The target is the bacterial ribonuclease VapC, a type of enzyme known from toxin–antitoxin systems.

Target sequence: MISLDTTFLIDLQREMAGTGVGPASRWLTENEEDCGVCAICLGELAEGLPQPDHPVLDYLLQRFVLLPVDRSVALSYGKLVRLLRSRGKLIGTNDLWIAATALAHGIPLLTRNLEELRQVPGLRVMTY

The starting design is a 64-residue minibinder with two helices: SLKRELREELREFMERQQAIYRARRRADGDDDDDDDDEEADLFAAILAHMLELRDRLIRAARQQ

This is the structural model for those sequences.
């Protein structure tokens, strides 16, 4: 399983809505792994839509596995915050929750933000 | 290859669906109550087709 981040979901929506086949749609069509979407990424996508209950969110959840924030994710987040704070690293709160979700599931994260997310110890980061 | 054939099929499908969507928007000329439903239908059709193509790729790989 591979966790899809907000940058991927935005690119995918743009390609389907009008720009045509591009890196996100090509990656999705050619990828053999199941895909997950963490709750924070879903919220970030919803923030950018014309309405917060846009039907596209329901279609995404019918095809991709929702990765909720549960106890395992919350504990992973706490460990990650303590570790990065001790190293003086600054990563945005939402990116930390997204990373913590991927770490708790033991799965890679697919993103366009390689440089920032590679600062997260133990996180496997993929791009498209 | 199979991957190249599937990319071309996807391109043609997306172009067809996007053309249908654009034609409907031009005919309406309006903004918006049901335009979100039409965009969602476009998204659903293309996403479903992409995942169908992906499943064909996976099935072909397992038969080898």
């Amino acid at each position: 399983m591979i966790s899809l981040d907000t940058t991927f979901l935005i690119d995918l929506q743009r390609e389907m809505a009008g720009t045509g086949v591009g890196p996100a749609s090509r990656w999705l069509t050619e990828n053999e792994e199941d895909c997950g979407v963490c709750a924070i990424c879903l919220g970030e996508l919803a923030e950018g839509l014309p309405q917060p209950d846009h039907p596209v969110l329901d279609y995404l959840l019918q095809r991709f596995v929702l990765l909720p924030v549960d106890r395992s994710v919350a504990l992973s987040y706490g460990k990650l915050v303590r570790l990065l704070r001790s190293r003086g690293k600054l990563i945005g709160t939402n990116d930390l929750w997204i990373a913590a979700t991927a770490l708790a599931h033991g799965i890679p994260l697919l993103t366009r933000n390689l440089e920032e997310l590679r600062q997260v110890p133990g996180l496997r980061v993929m791009t498209y | 290859s199979l991957k190249r054939e599937l990319r071309e099929e996807l391109r043609e499908f997306m172009e067809r669906q996007q053309a249908i969507y654009r034609a409907r928007r031009r005919a309406d000329g309006d903004d918006d109550d049901d335009d979100d439903d039409e965009e969602a239908d476009l998204f659903a059709a293309i996403l479903a087709h992409m995942l169908e193509l992906r499943d064909r790729l996976i099935r072909a790989a397992r038969q080898q």

The site runs across target helices bearing L12, M16, L28, T29, V56, Y59 and R63, and loops bearing V21, the acidic E32 to D34, and P50, Q51 and H54. All structures and binding outcomes here are computational estimates, and none has been measured. Each mutant is made from, and compared with, the current lead, initially the starting design. Edited positions are always the binder's.

Q: The first mutant changes D to F at position 41, L to I at 47 and R to T at 54. D41 grazes target Y59, L47 rests on target R63, and R54 pairs with target D34 and hydrogen-bonds to the backbone of N31 to E33. Is it predicted to bind less well?

A: Yes, far less well, and the lead stays. No reliable pose emerges. Threonine is probably too short to replace arginine's network, though the other edits may share the blame.

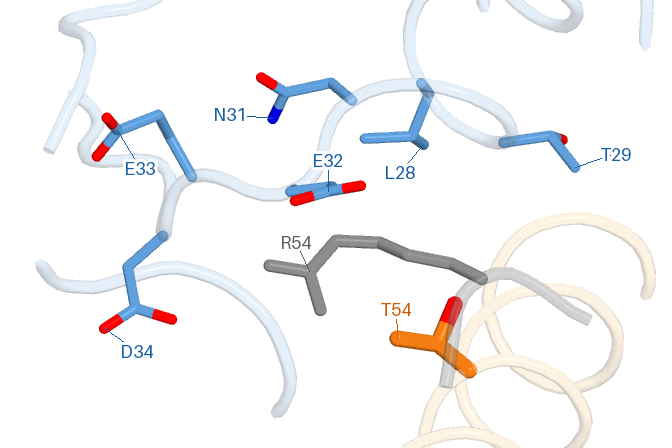
R to T at 54, overlaid on the earlier pose near target T29 and N31 to D34, with the old side chain gray, the new orange and target residues blue. These views use one predicted model apiece and draw its polar contacts as dashes; the description keeps to bonds found in a majority of the models.

Q: D37 only brushes target P55. Does D to Q at position 37 push predicted affinity up or down?

A: Up, making this the current lead. Q37 lies against target P50, and binder K3 gains a salt bridge to target E32. The longer, neutral side chain may reach the loop more easily.

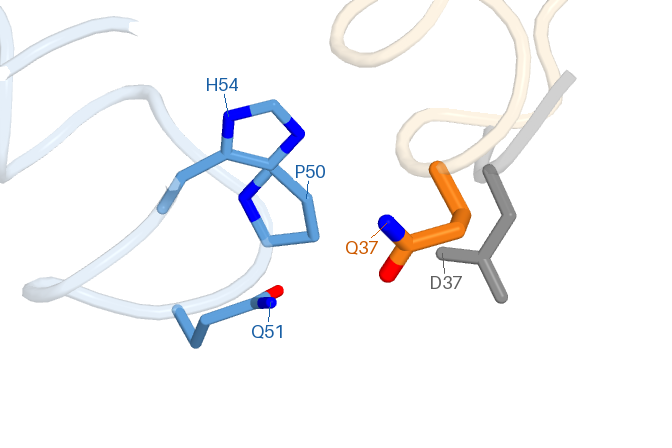
D to Q at 37 near target P50, Q51 and H54, with the old binder overlaid on the new pose.

Q: Binder F43 contacts target L12, Q13, M16 and V56; L47 meets M16 and L60; A48 meets Y59. Is the computed effect of F to M at position 43, L to Y at 47 and A to G at 48 positive, negative or null?

A: Strongly negative, with no dependable pose. Losing a ring, crowding the interface with tyrosine and loosening the helix with glycine could each contribute.

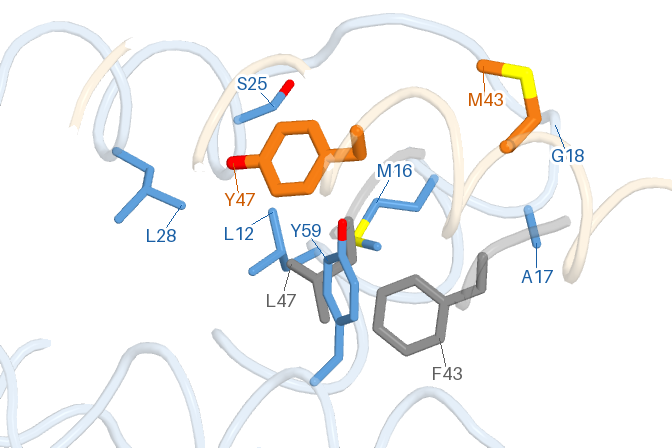
L to Y at 47 and F to M at 43, near target L12, M16, L28 and Y59.

Q: Binder A44 touches target V56 and Y59, A48 touches Y59, and L51 touches R63 and F64. What is expected of A to L at position 44, A to K at 48 and L to M at 51?

A: Probably improved binding, and all three carry forward. L44 adds target H54 and P55, K48 stays on Y59, and M51 adds L28 and Y59. Together, the longer side chains seem to fill the surface more fully.

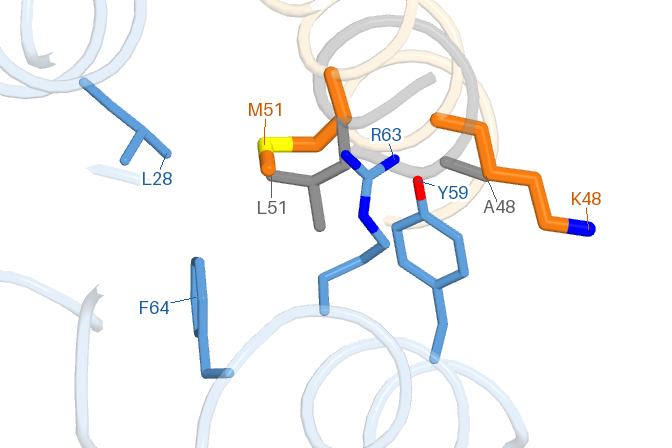
L to M at 51 and A to K at 48, beside target L28, Y59, R63 and F64.

Q: Evaluate R to K at position 7, A to E at 40 and L to Q at 44. R7 pairs with target E30, A40 sits against P50 and H54, and L44 covers H54 to V56 and Y59. Better, worse or equivalent?

A: A far worse binder by prediction, without a trustworthy pose. Polar groups at 40 and 44 may be costly to bury, although neither edit is isolated.

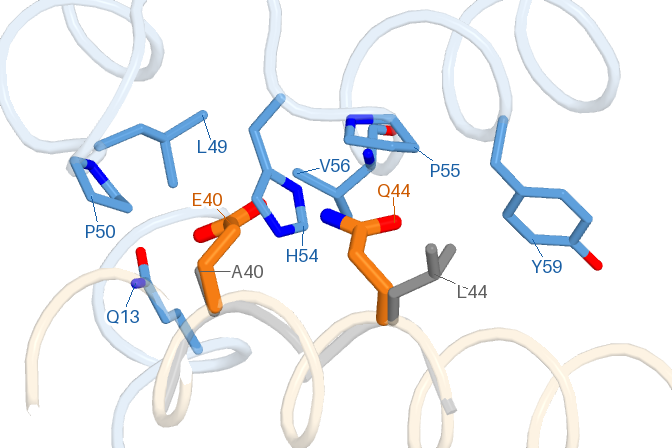
L to Q at 44 and A to E at 40, overlaid on the earlier pose near target P50, H54, V56 and Y59.

Q: Binder D41 hydrogen-bonds to target H54, K48 lies on Y59, and M51 spans L28, Y59, R63 and F64. Is the mutant with D to E at position 41, K to A at 48 and M to L at 51 predicted to be worse?

A: Yes, it is worse. E41 loses the hydrogen bond, and L51 loses Y59 despite gaining a backbone hydrogen bond to R63. A48 still meets Y59. A looser fit around H54 and Y59 is a plausible cause.

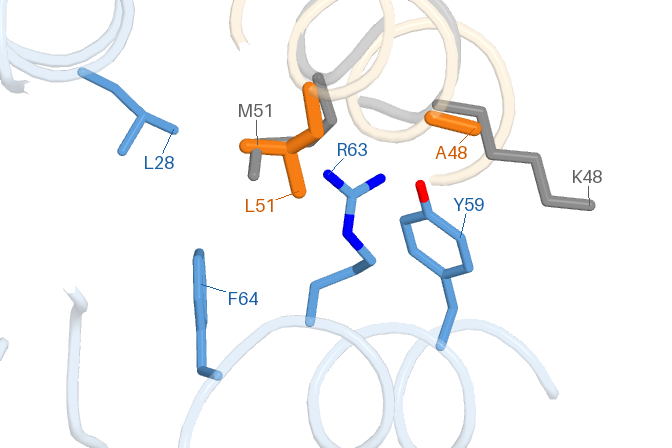
M to L at 51 and K to A at 48, with target L28, Y59, R63 and F64.

Q: Take F to T at position 43, K to M at 48 and L to K at 57. F43 nestles among target L12, Q13, M16 and V56, K48 touches Y59, and L57 skims T29 and E30. Is weaker binding predicted?

A: Yes, weaker. T43 retains only target M16, while M48 keeps Y59. K57 gains a salt bridge to target E32, which apparently cannot offset the missing ring.

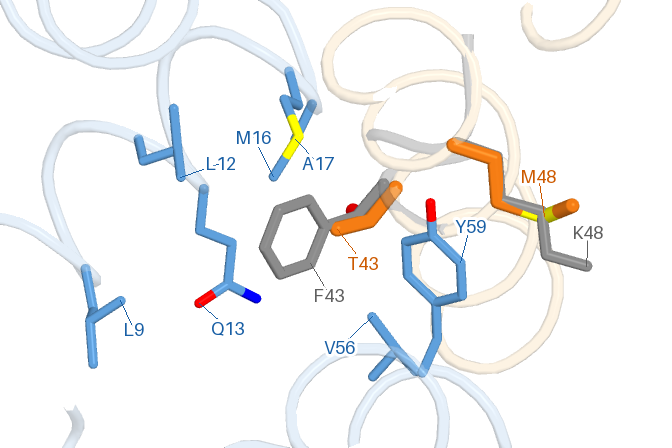
F to T at 43 and K to M at 48, near target L12, Q13, M16, V56 and Y59.

Q: Binder R7 pairs with target E30, Q37 hydrogen-bonds to Q51, and M50 contacts L12, M16, S25 and L28. Which way do R to M at position 7, Q to N at 37 and M to F at 50 move modelled affinity?

A: Down. M7 settles on target V21, R26 and T29 but loses the salt bridge, and N37 trades its hydrogen bond for contact with P50. F50 gains T29 but leaves L12 and S25. Lost polar partners or the rigid ring could be responsible.

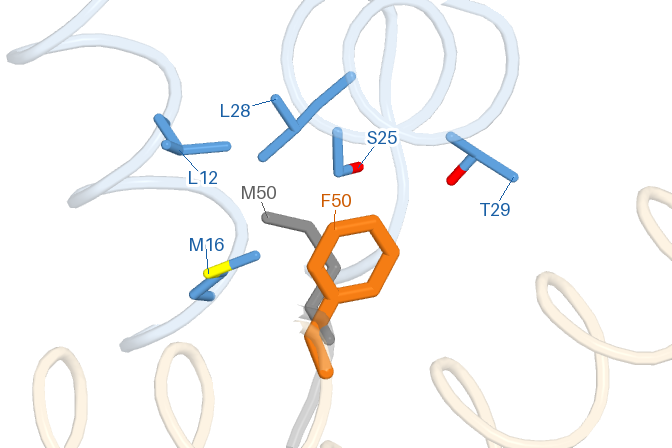
M to F at 50 among target L12, M16, S25, L28 and T29.

Q: Binder R22 hydrogen-bonds to the backbone of target G18. Is the predicted effect of R to H at position 22 positive, negative or null?

A: Essentially null, so the lead stays. H22 hardly reaches G18, suggesting that this hydrogen bond contributes little.

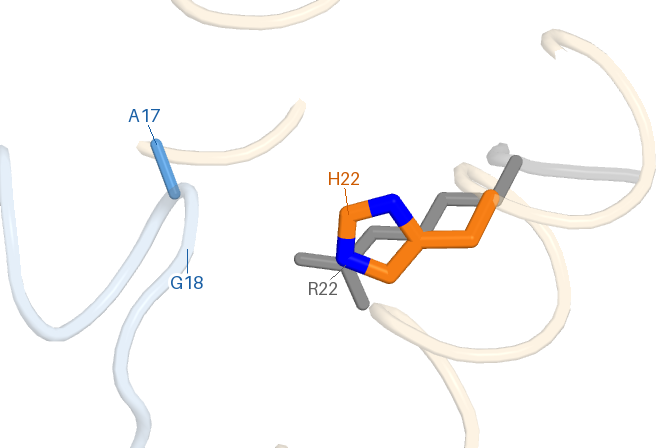
R to H at 22 beside target A17 and G18.

Q: What is the expected outcome of M to S at position 51, where methionine contacts target L28, Y59, R63 and F64?

A: Probably much diminished binding. S51 hydrogen-bonds to Y59 but gives up the packing, and neighbouring contacts weaken too. This lone edit suggests that 51 needs nonpolar bulk.

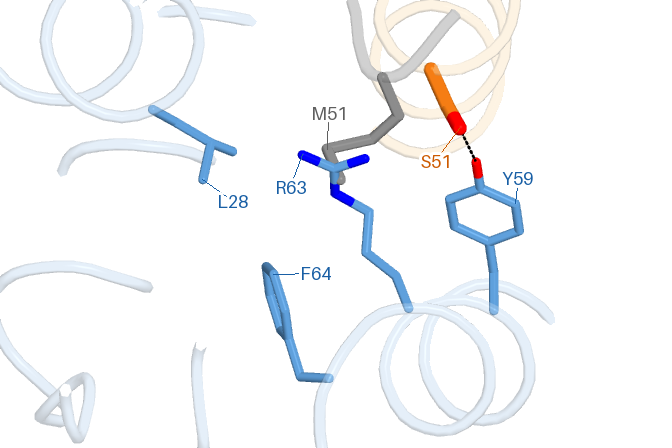
M to S at 51 with target L28, Y59, R63 and F64.

Q: Evaluate D to Y at position 36, L to P at 57 and A to R at 61. The old residues lightly touch target P50, T29 and E30, and E32, respectively. How does the mutant compare?

A: It is a worse binder in the model. Y36 still only grazes P50, and P57 and R61 find no lasting partner. Proline probably distorts the helix, as binder R54 and I58 also lose contacts.

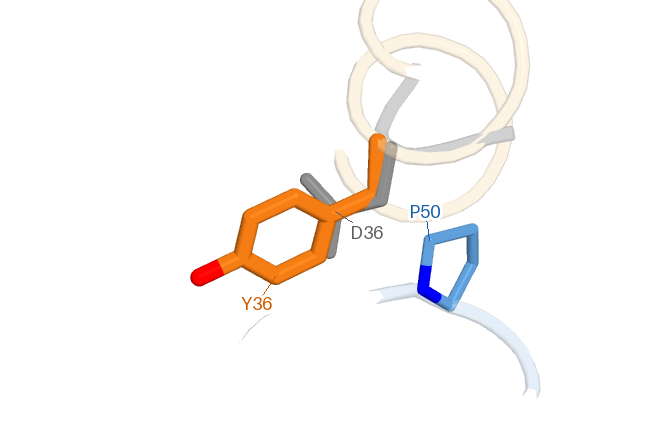
D to Y at 36 beside target P50.

Q: Binder R11 rests on target V21. Is R to E at position 11 predicted to make binding worse?

A: No, it is about equivalent, and the lead stays. E11 rests on V21 too, so charge seems unimportant here.

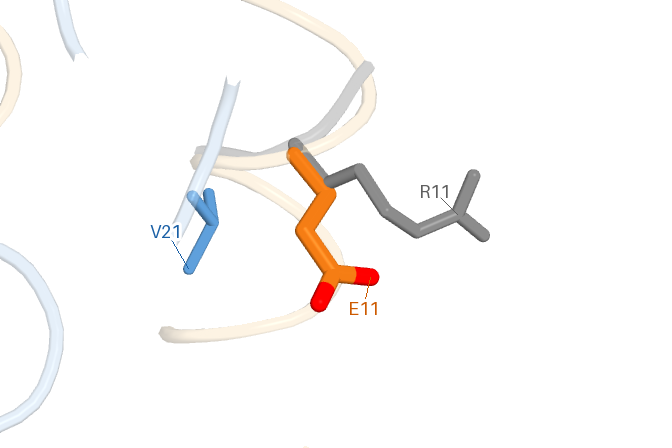
R to E at 11 beside target V21.

Q: Consider R to S at position 11, R to A at 26 and M to I at 50. R11 touches target V21, binder R26 has no regular partner, and M50 meets target L12, M16, S25 and L28. Is the mutant expected to bind less well?

A: No, it is expected to bind better and becomes the current lead. S11 scarcely touches V21, A26 stays free, and I50 exchanges target L12 for T29. Branched isoleucine may fit more snugly, but the credit cannot be divided.

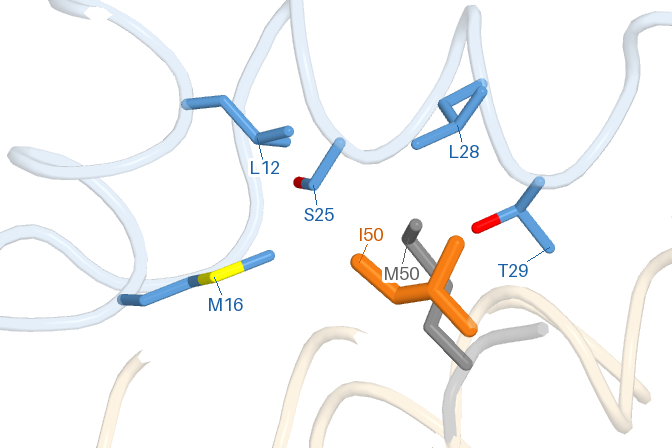
M to I at 50 among target L12, M16, S25, L28 and T29.

Q: Binder Q18 hydrogen-bonds to the backbone of target E15 and M16, E39 touches A17, and I46 touches M16. Do Q to E at position 18, E to W at 39 and I to V at 46 raise or lower predicted affinity?

A: Neither, it seems, and the lead stays. E18 loses the hydrogen bonds, W39 finds target Q13, and V46 keeps M16. Gains and losses may cancel.

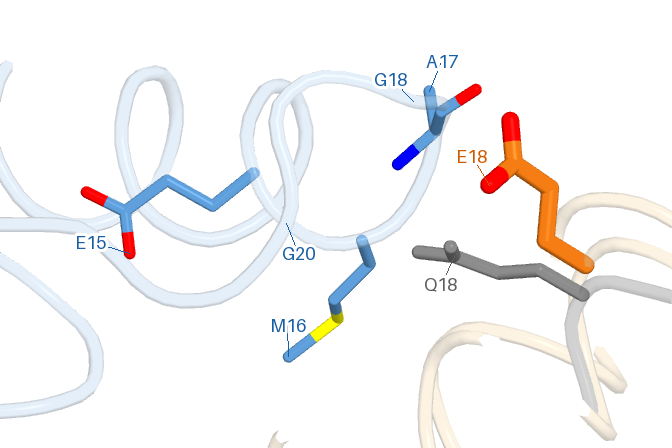
Q to E at 18 near target E15, M16, A17, G18 and G20.

Q: Binder L6, Q17 and H49 make no consistent target contact. What is the computed effect of L to V at position 6, Q to E at 17 and H to K at 49?

A: Positive, giving a new lead. V6 just brushes target T29, binder L57 now packs against it, and E17 and K49 remain free. These contacts do not readily explain the gain.

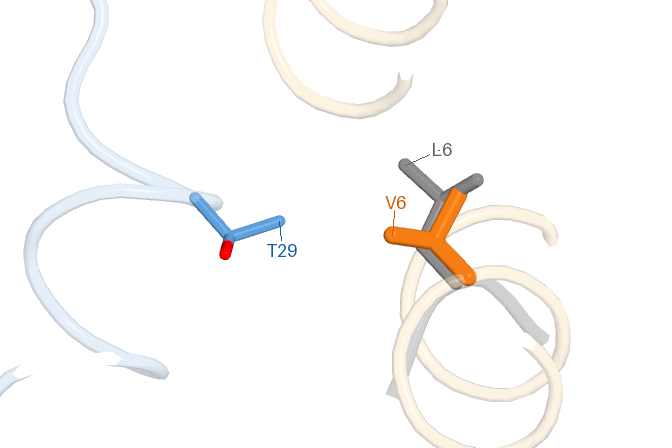
L to V at 6 near target T29.

Q: Binder D35 has no steady partner, D36 grazes target P50, and L57 lies on T29 and E30. What is expected of D to N at position 35, D to A at 36 and L to I at 57?

A: Probably unchanged binding, so the lead stays. N35 and A36 add no contacts, and I57 trades target T29 for E32, apparently an even exchange.

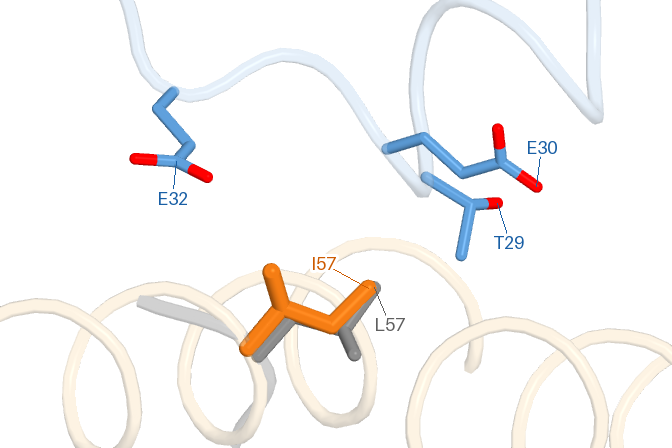
L to I at 57 near target T29, E30 and E32.

The best design is the current lead, predicted to bind far better than the start: SLKREVREELSEFMEREQAIYRARRAADGDDDDDDDQEEADLFLAILKKIMELRDRLIRAARQQ

It carries V6, S11, E17, A26, Q37, L44, K48, K49, I50 and M51.

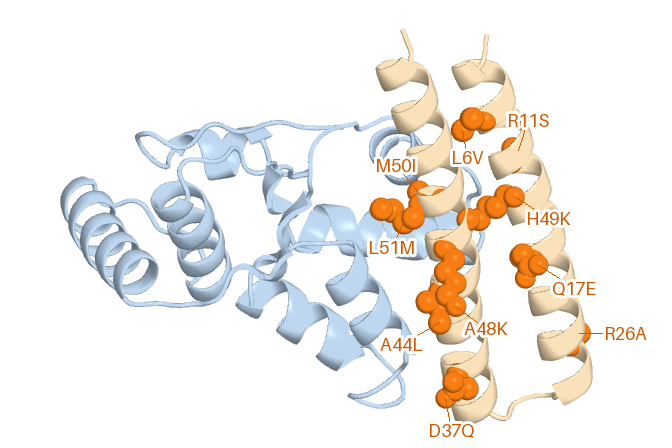
The final complex, with the target pale blue, the binder pale orange and side chains that differ from the start as orange spheres.

The predictions favor a largely nonpolar face on the binder's second helix: aromatic F43 against target L12, M16 and V56, leucines at 44 and 47 near Y59, I50 against L28 and T29, and long, flexible M51 reaching L28, Y59, R63 and F64. The evidence is most direct for 51, which was edited alone.

Around that face, they favor glutamine at 37 by the target's P50–Q51 loop. The best design also keeps binder D41 on target H54, R7 paired with E30, and R54 on the backbone of the acidic loop. Positions 11 and 22 appear tolerant.

The predictions argue against a small polar residue at 51. Less certainly, since these edits came in groups, they disfavor losing the ring at 43, shortening 54, polar groups at 40 and 44, aromatic rings at 47 and 50, and glycine or proline within the second helix.